# Substitutions in a nanobody designed against a Rhizobium PaaA-like protein

## The starting interface

The target was a PaaA-like N-terminal domain-containing protein from Rhizobium, and the sequence used may represent a single domain of it. All structures, and all gains, losses and neutral effects described here, were computed rather than measured.

Target sequence: MHYFKPSLKRSHQVFVAGDGSIWIGKDSGKSKKIIQSPPPWVTGLVSKLDGEHTIPRILSELKSERYDLTKCDVQDFVSALAGCGLIEES

Starting nanobody (VHH) sequence: QVQLQESGGGLVQAGGSLRLSCVASGRISSNAENVWFRQAPGKERKFVAAIHRGNTRYAESVKGRFTISRDNAKNTVHLQMNSLKPEDTAVYYCHSFDWSTLDGYWGKGTQVTVSS

Backbone model:
Amino acid sequence: MHYFKPSLKRSHQVFVAGDGSIWIGKDSGKSKKIIQSPPPWVTGLVSKLDGEHTIPRILSELKSERYDLTKCDVQDFVSALAGCGLIEES
Amino acid sequence: QVQLQESGGGLVQAGGSLRLSCVASGRISSNAENVWFRQAPGKERKFVAAIHRGNTRYAESVKGRFTISRDNAKNTVHLQMNSLKPEDTAVYYCHSFDWSTLDGYWGKGTQVTVSS
Repeated sequence: MHYFKPSLKRSHQVFVAGDGSIWIGKDSGKSKKIIQSPPPWVTGLVSKLDGEHTIPRILSELKSERYDLTKCDVQDFVSALAGCGLIEES
Repeated sequence: QVQLQESGGGLVQAGGSLRLSCVASGRISSNAENVWFRQAPGKERKFVAAIHRGNTRYAESVKGRFTISRDNAKNTVHLQMNSLKPEDTAVYYCHSFDWSTLDGYWGKGTQVTVSS
């Protein structure tokens, strides 16, 4: 599945912990996913999964932040989150 | 659990070369992204070089002087550092991130000191 404007599910919250880990899940319940020790461009990528950015725009914005990700990187990341049930169906 | 260990740091005169190695003691995916960062005293940890799926990226300050490479058979990542400058003095950290499992790991760092 190729995503046009990938989005995290609106029922889930994103929290960036003090150690840089990213917690994605429903409030006060069990976390659906913890991304431990991500590099800075992964944190930037998560922040753009809002249903308003196309993948080319995500890549362009991360490149302006000096991070050269590929289309495959973004698609793989979104697919991994979708496998955890965290991506809105389009 | 993956543990990363850097080696190859030391003291070198400006214009010299060093080769850093990062060895993983656990199993990491052959297609994980591997990154070198460095941290000078009193400064934030900064990106140096990355390798992922055969593609390499470099910080502008090291392009043409540093080369990142990966030996999948030995579970090792290297950073060849040529034409070293005093500004390259830092603790160098290796990092591994698996884009499919979304797990990241840090090494403990190795000191590189470049004297003028």

Residues are numbered sequentially along each chain, without an antibody numbering scheme.

In the starting model, the binder's CDR3 ran alongside the target strand from Lys33 to Gln36, forming backbone hydrogen bonds through Thr101 and Gly104. Binder His95 and Phe97 met the target's adjoining proline-rich loop, while Trp99 and Leu102 reached a hydrophobic patch around target Phe77. The binder's Glu33, Val35, Phe37 and Phe47 surrounded target Trp41. From CDR2, His52 and Arg53 engaged the acidic helix bearing target Asp73 and Asp76, and Arg57 lay against target Asp68.

Each candidate was built on, and compared with, the current lead, initially this starting design.

## The acidic helix, the proline-rich loop and the strand edge

Candidate 1 combined Arg53Ile with His95Thr and underperformed severely in silico. No reliable binding mode emerged. The substitutions removed both the arginine that formed salt bridges with target Asp73 and Asp76 and the histidine that hydrogen-bonded to the backbone of target Ser37, so neither could be blamed alone.

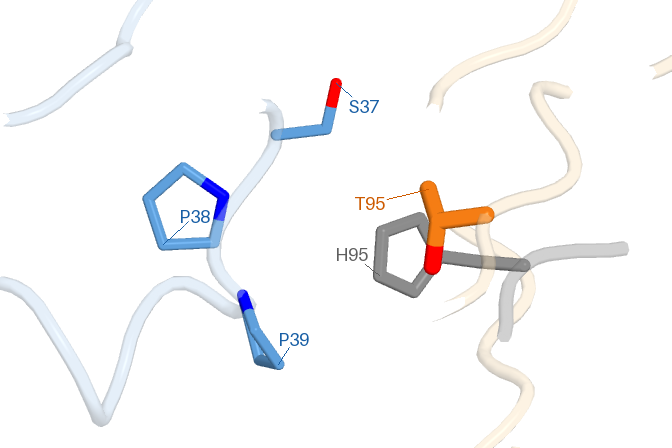
His95Thr near target Ser37, Pro38 and Pro39, with the old side chain gray, the new one orange and target residues blue. Here and below, any dashes link polar atoms that lie close in one sampled model; a bond that most other predictions lack is treated as absent in the text.

Candidate 2, carrying Glu33Arg and Trp99Phe, came out ahead in the prediction. Binder Arg33 retained contact with target Trp41, replacing the glutamate's hydrogen bond to it with one to the Asp68 backbone and adding a salt bridge to Asp73. A positive charge plausibly suited this acidic surface better. Binder Phe99 rested on target Asp76 and Phe77, giving up the tryptophan's wider reach to Trp41, Val42, Leu45, Leu69 and Asp73. The contributions were not separated, and both substitutions passed into the current lead.

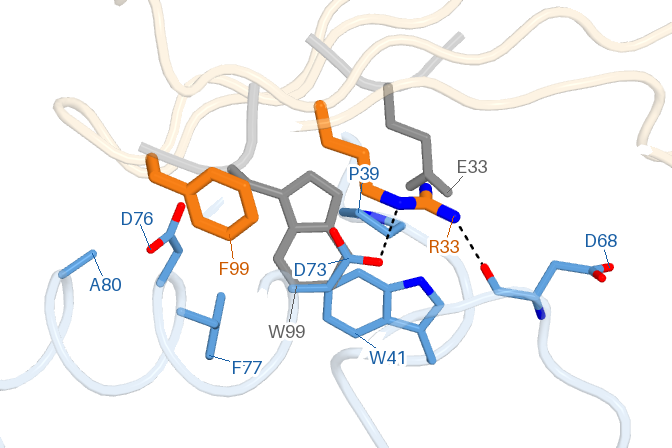
Trp99Phe and Glu33Arg with target residues including Trp41, Asp68, Asp73, Asp76 and Phe77.

Phe99Asn and Tyr105Met, paired in candidate 3, were disfavored by the calculation. Binder Asn99 stayed beside target Asp76 but lost Phe77, as might be expected when a small polar group replaces a ring. Binder position 105 only grazed the target before and after, although its contribution could not be excluded.

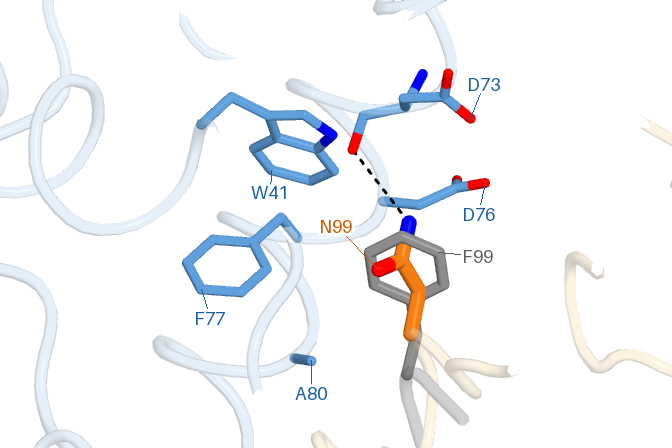
Phe99Asn with target Trp41, Asp73, Asp76, Phe77 and Ala80.

With Gly104Lys, candidate 4 fell far behind in the prediction, and the complex could not be modelled with confidence. The binder's glycine had formed a backbone-to-backbone hydrogen bond with target Gln36, an approach that may have left no room for a side chain.

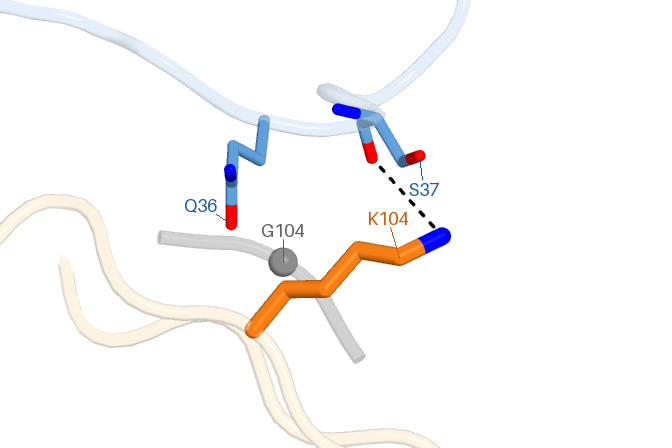
Gly104Lys beside target Gln36 and Ser37.

Candidate 5 introduced His95Met alone and underperformed by a wide margin in silico. Methionine preserved the contact with target Pro39 but could not replace the hydrogen bond to the Ser37 backbone, and binder Phe97 lost touch with target Pro38. Nonpolar contact alone therefore seemed insufficient here.

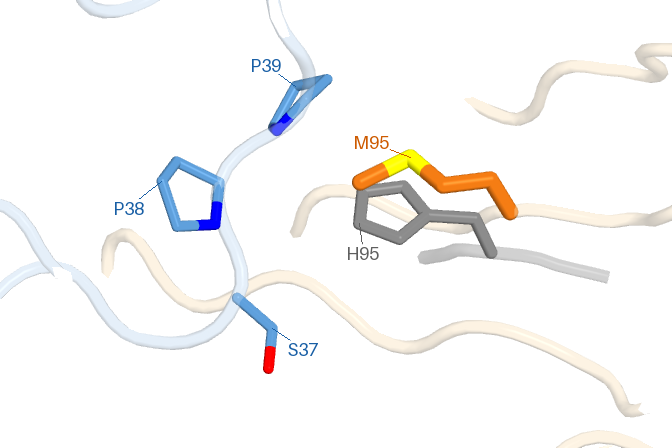
His95Met against target Ser37, Pro38 and Pro39.

## CDR3 and CDR2 on the helical face

The calculation disfavored Phe99Thr in candidate 6. The short threonine merely brushed target Ala80, leaving the ring's contacts with Asp76 and Phe77 unreplaced. Binder His52 also lost contacts with target Cys72, Asp73 and Asp76, suggesting that position 99 helped to seat CDR2.

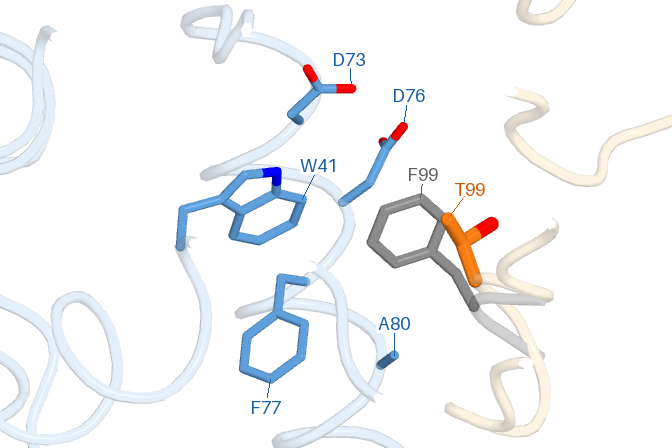
Phe99Thr with target Trp41, Asp73, Asp76, Phe77 and Ala80.

Candidate 7, Phe99Tyr, was roughly level with the current lead in silico. Tyrosine kept the contacts with target Asp76 and Phe77, reached Trp41 and hydrogen-bonded to Asp73. These additions brought no evident gain, perhaps because the bond only offset the cost of removing water from the polar groups. Phenylalanine was retained.

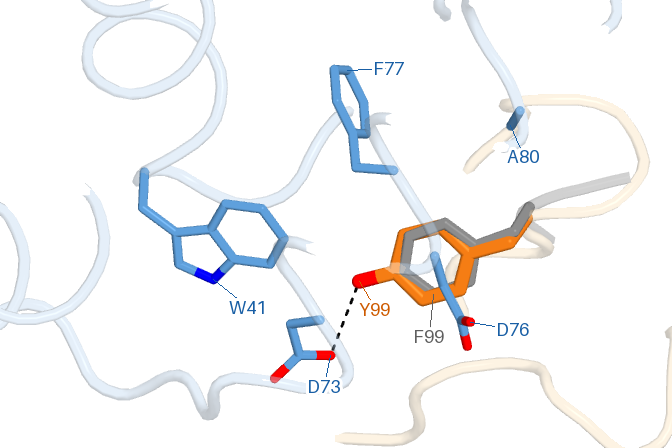
Phe99Tyr with target Trp41, Asp73, Asp76, Phe77 and Ala80.

Phe99Leu left candidate 8 behind in the prediction. Leucine still touched target Asp76 and Phe77, but binder His52 lost its contacts with target Cys72 and Asp73. Together with the tyrosine result, this suggested that a flat aromatic ring mattered beyond hydrophobicity alone.

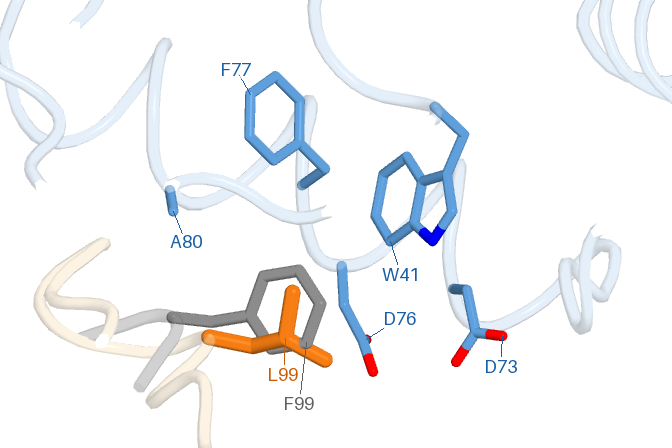
Phe99Leu with target Trp41, Asp73, Asp76, Phe77 and Ala80.

Candidate 9 paired Arg57Tyr with Phe99Glu and was strongly disfavored by the calculation. Binder Glu99 lost the ring's packing and placed a negative charge near target Asp73 and Asp76. Binder Tyr57 escaped the arginine's proximity to like-charged target Lys63 and still touched Asp68, but forfeited the salt bridge to it. Repulsion at position 99 was a likely, though not isolated, cause.

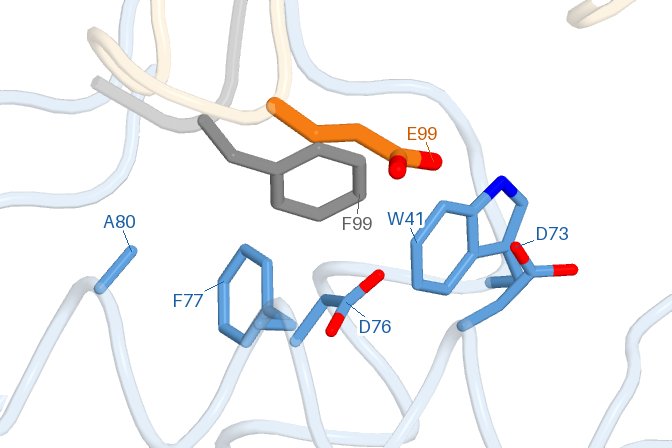
Phe99Glu with target Trp41, Asp73, Asp76, Phe77 and Ala80.

Arg57His and Leu102Ala together made little difference to the prediction for candidate 10. Binder His57 exchanged the salt bridge with target Asp68 for a hydrogen bond to its backbone. Binder Ala102 lost target Phe77 and only skimmed Lys33, Ile35 and Ala80, where leucine had nestled. A new salt bridge between binder Asp103 and target Lys33 may have compensated. Neither substitution was kept.

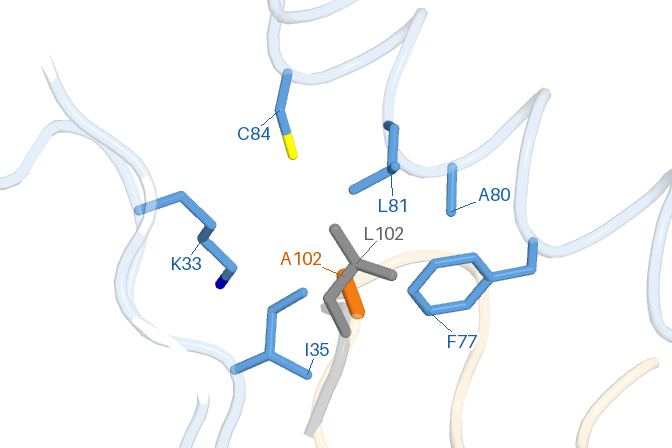
Leu102Ala with target Lys33, Ile35, Phe77, Ala80, Leu81 and Cys84.

Candidate 11, His52Tyr, outperformed the current lead in silico and replaced it. Like histidine, tyrosine lay against target Cys72 and Asp76 and hydrogen-bonded to Asp76. It relinquished target Asp73, with which binder Arg33 gained further contact, while binder Phe37 returned to target Pro40, a contact it had made in the starting design. The larger ring may have fitted the helix better while leaving Asp73 to the arginine.

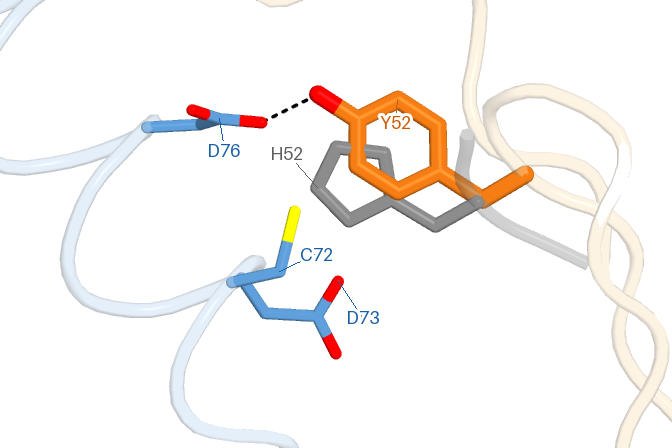
His52Tyr against target Cys72, Asp73 and Asp76.

On this new background, Ala32Ile with Phe99Leu (candidate 12) came out behind in the prediction. Binder position 32 had no stable target contact in either form. Binder Leu99 touched target Phe77 and Ala80 but left Asp76, and binder Arg33 lost contacts with target Trp41, Asp68 and Asp73. The result agreed with that for leucine alone, although an indirect effect of Ile32 remained possible.

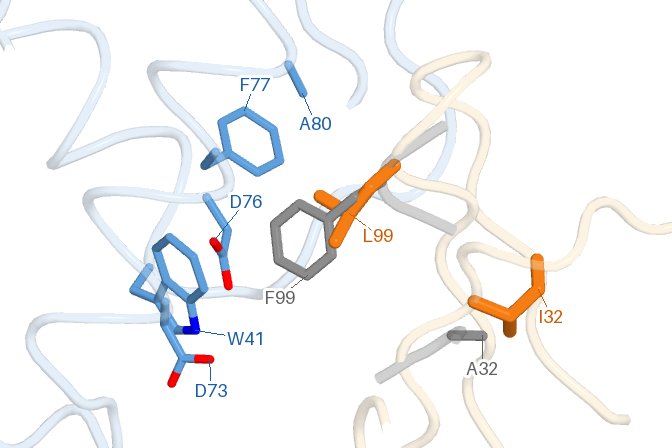
Phe99Leu and Ala32Ile with target Trp41, Asp73, Asp76, Phe77 and Ala80.

Candidate 13, bearing Arg53Asn and His95Asp, underperformed markedly in silico. Binder Asn53 scarcely reached target Asp76, losing the arginine's salt bridge and its contact with Cys72. Binder Asp95 remained against target Pro39 but lacked the hydrogen bond to Ser37, since a carboxylate cannot donate one. Losing that bond had also accompanied the large drop with His95Met, so the cost of replacing Arg53 stayed uncertain.

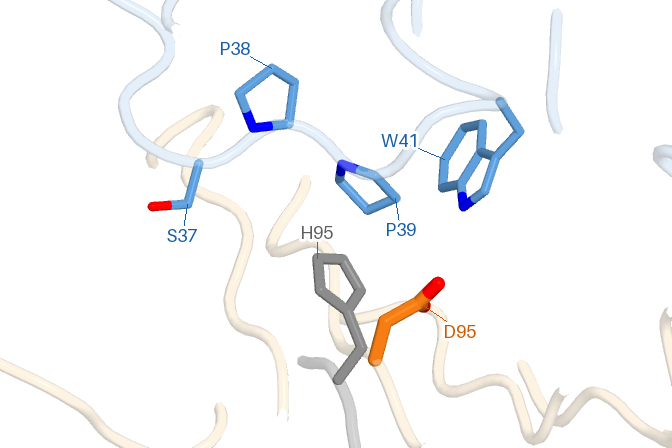
His95Asp with target Ser37, Pro38, Pro39 and Trp41.

The calculation disfavored candidate 14, which combined Arg57Gln with Phe99Leu. Neutral binder Gln57 kept contact with target Thr70 but lost the salt bridge to Asp68, while binder Leu99 touched the same target residues as phenylalanine, Asp76 and Phe77. Because leucine had already underperformed by itself, the glutamine's effect was unclear.

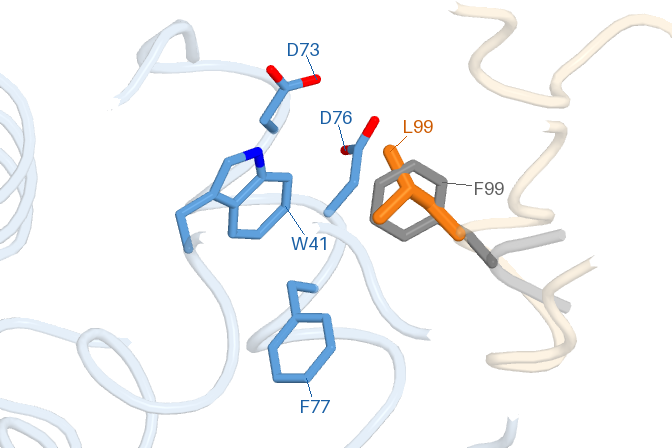
Phe99Leu with target Trp41, Asp73, Asp76 and Phe77.

## CDR3 along the strand and adjoining loop

Phe97Tyr put candidate 15 far behind in the prediction. Both rings touched target Ile35, Pro38, Pro39 and Phe77, so the contacts did not explain the drop. One possibility was that this nonpolar pocket offered the added hydroxyl neither space nor a partner.

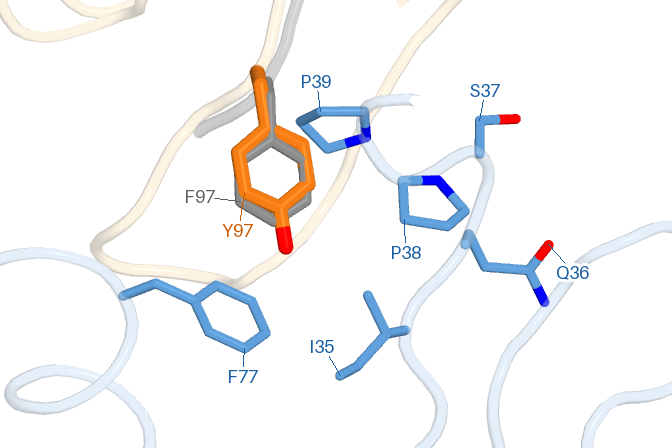
Phe97Tyr among target Ile35, Gln36, Ser37, Pro38, Pro39 and Phe77.

Candidate 16, Thr101Trp, was heavily disfavored by the calculation, which yielded no dependable placement of the binder. Threonine had hydrogen-bonded to target Lys33 through its own backbone. The bulky indole may have disturbed the CDR3 conformation supporting that bond.

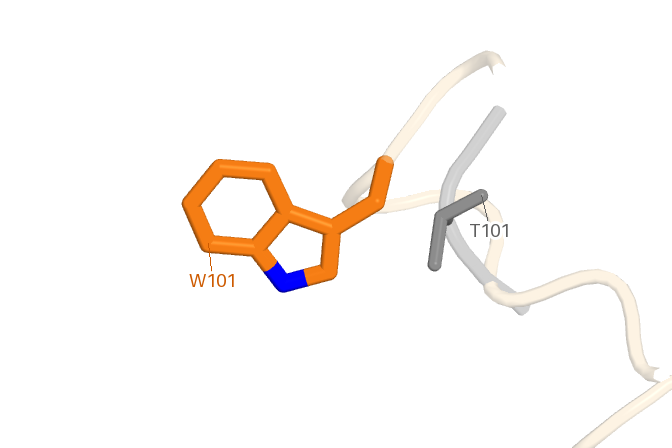
Thr101Trp, with no target residue near enough to be drawn.

Gly104Asp caused candidate 17 to underperform sharply in silico. As with lysine, the binder's position became uncertain, and the backbone pairing with target Gln36 could not be established. The similar response to opposite charges pointed to space or backbone geometry as the constraint.

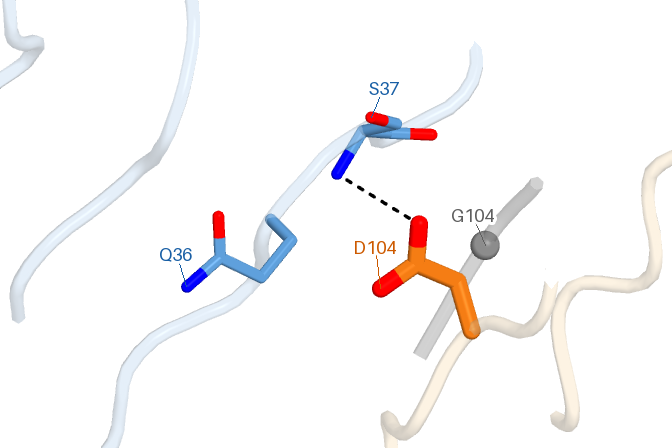
Gly104Asp beside target Gln36 and Ser37.

Candidate 18, Gly104Thr, also came out far behind in the prediction. Threonine touched target Ser37, Pro38 and Pro39, but the backbone bond to Gln36 disappeared, as did the bond from binder His95 to target Ser37. Even a small, neutral side chain apparently displaced CDR3 from the strand.

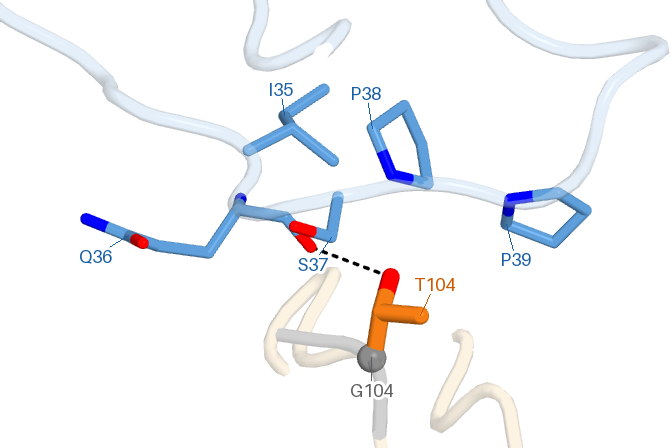
Gly104Thr with target Ile35, Gln36, Ser37, Pro38 and Pro39.

## The interface as a whole

The best design overall was candidate 11, carrying Glu33Arg, His52Tyr and Trp99Phe. It far outperformed the starting design in silico, and its interface was predicted with confidence.

Final nanobody sequence: QVQLQESGGGLVQAGGSLRLSCVASGRISSNARNVWFRQAPGKERKFVAAIYRGNTRYAESVKGRFTISRDNAKNTVHLQMNSLKPEDTAVYYCHSFDFSTLDGYWGKGTQVTVSS

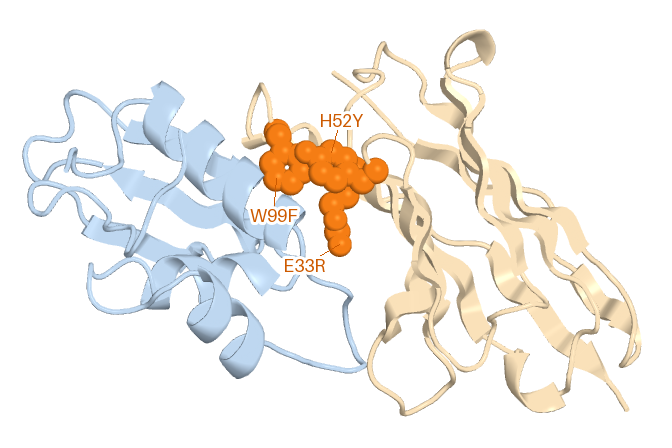
The whole final complex, with the target pale blue, the binder pale orange and the side chains that differ from the start shown as orange spheres.

Along the target's strand and proline-rich loop, the predictions favored a closely fitted CDR3: Gly104 for backbone pairing with target Gln36, His95 for the hydrogen bond to target Ser37, and Phe97 in the nonpolar pocket. They disfavored every side chain tried at binder position 104, replacement of His95, a hydroxyl on Phe97 and tryptophan in place of Thr101.

On the helical face, the predictions favored phenylalanine or tyrosine at binder position 99, against target Asp76 and Phe77, over aliphatic, small polar or acidic residues. They also favored Tyr52 beside target Cys72 and Asp76. Binder Arg33, Arg53 and Arg57 complemented target Asp73, Asp76 and Asp68, respectively, although none was tested alone, and positions 57 and 102 tolerated a joint change. Overall, the calculations favored aromatic and positively charged side chains facing the acidic helix, with the backbone pairing along the strand left undisturbed.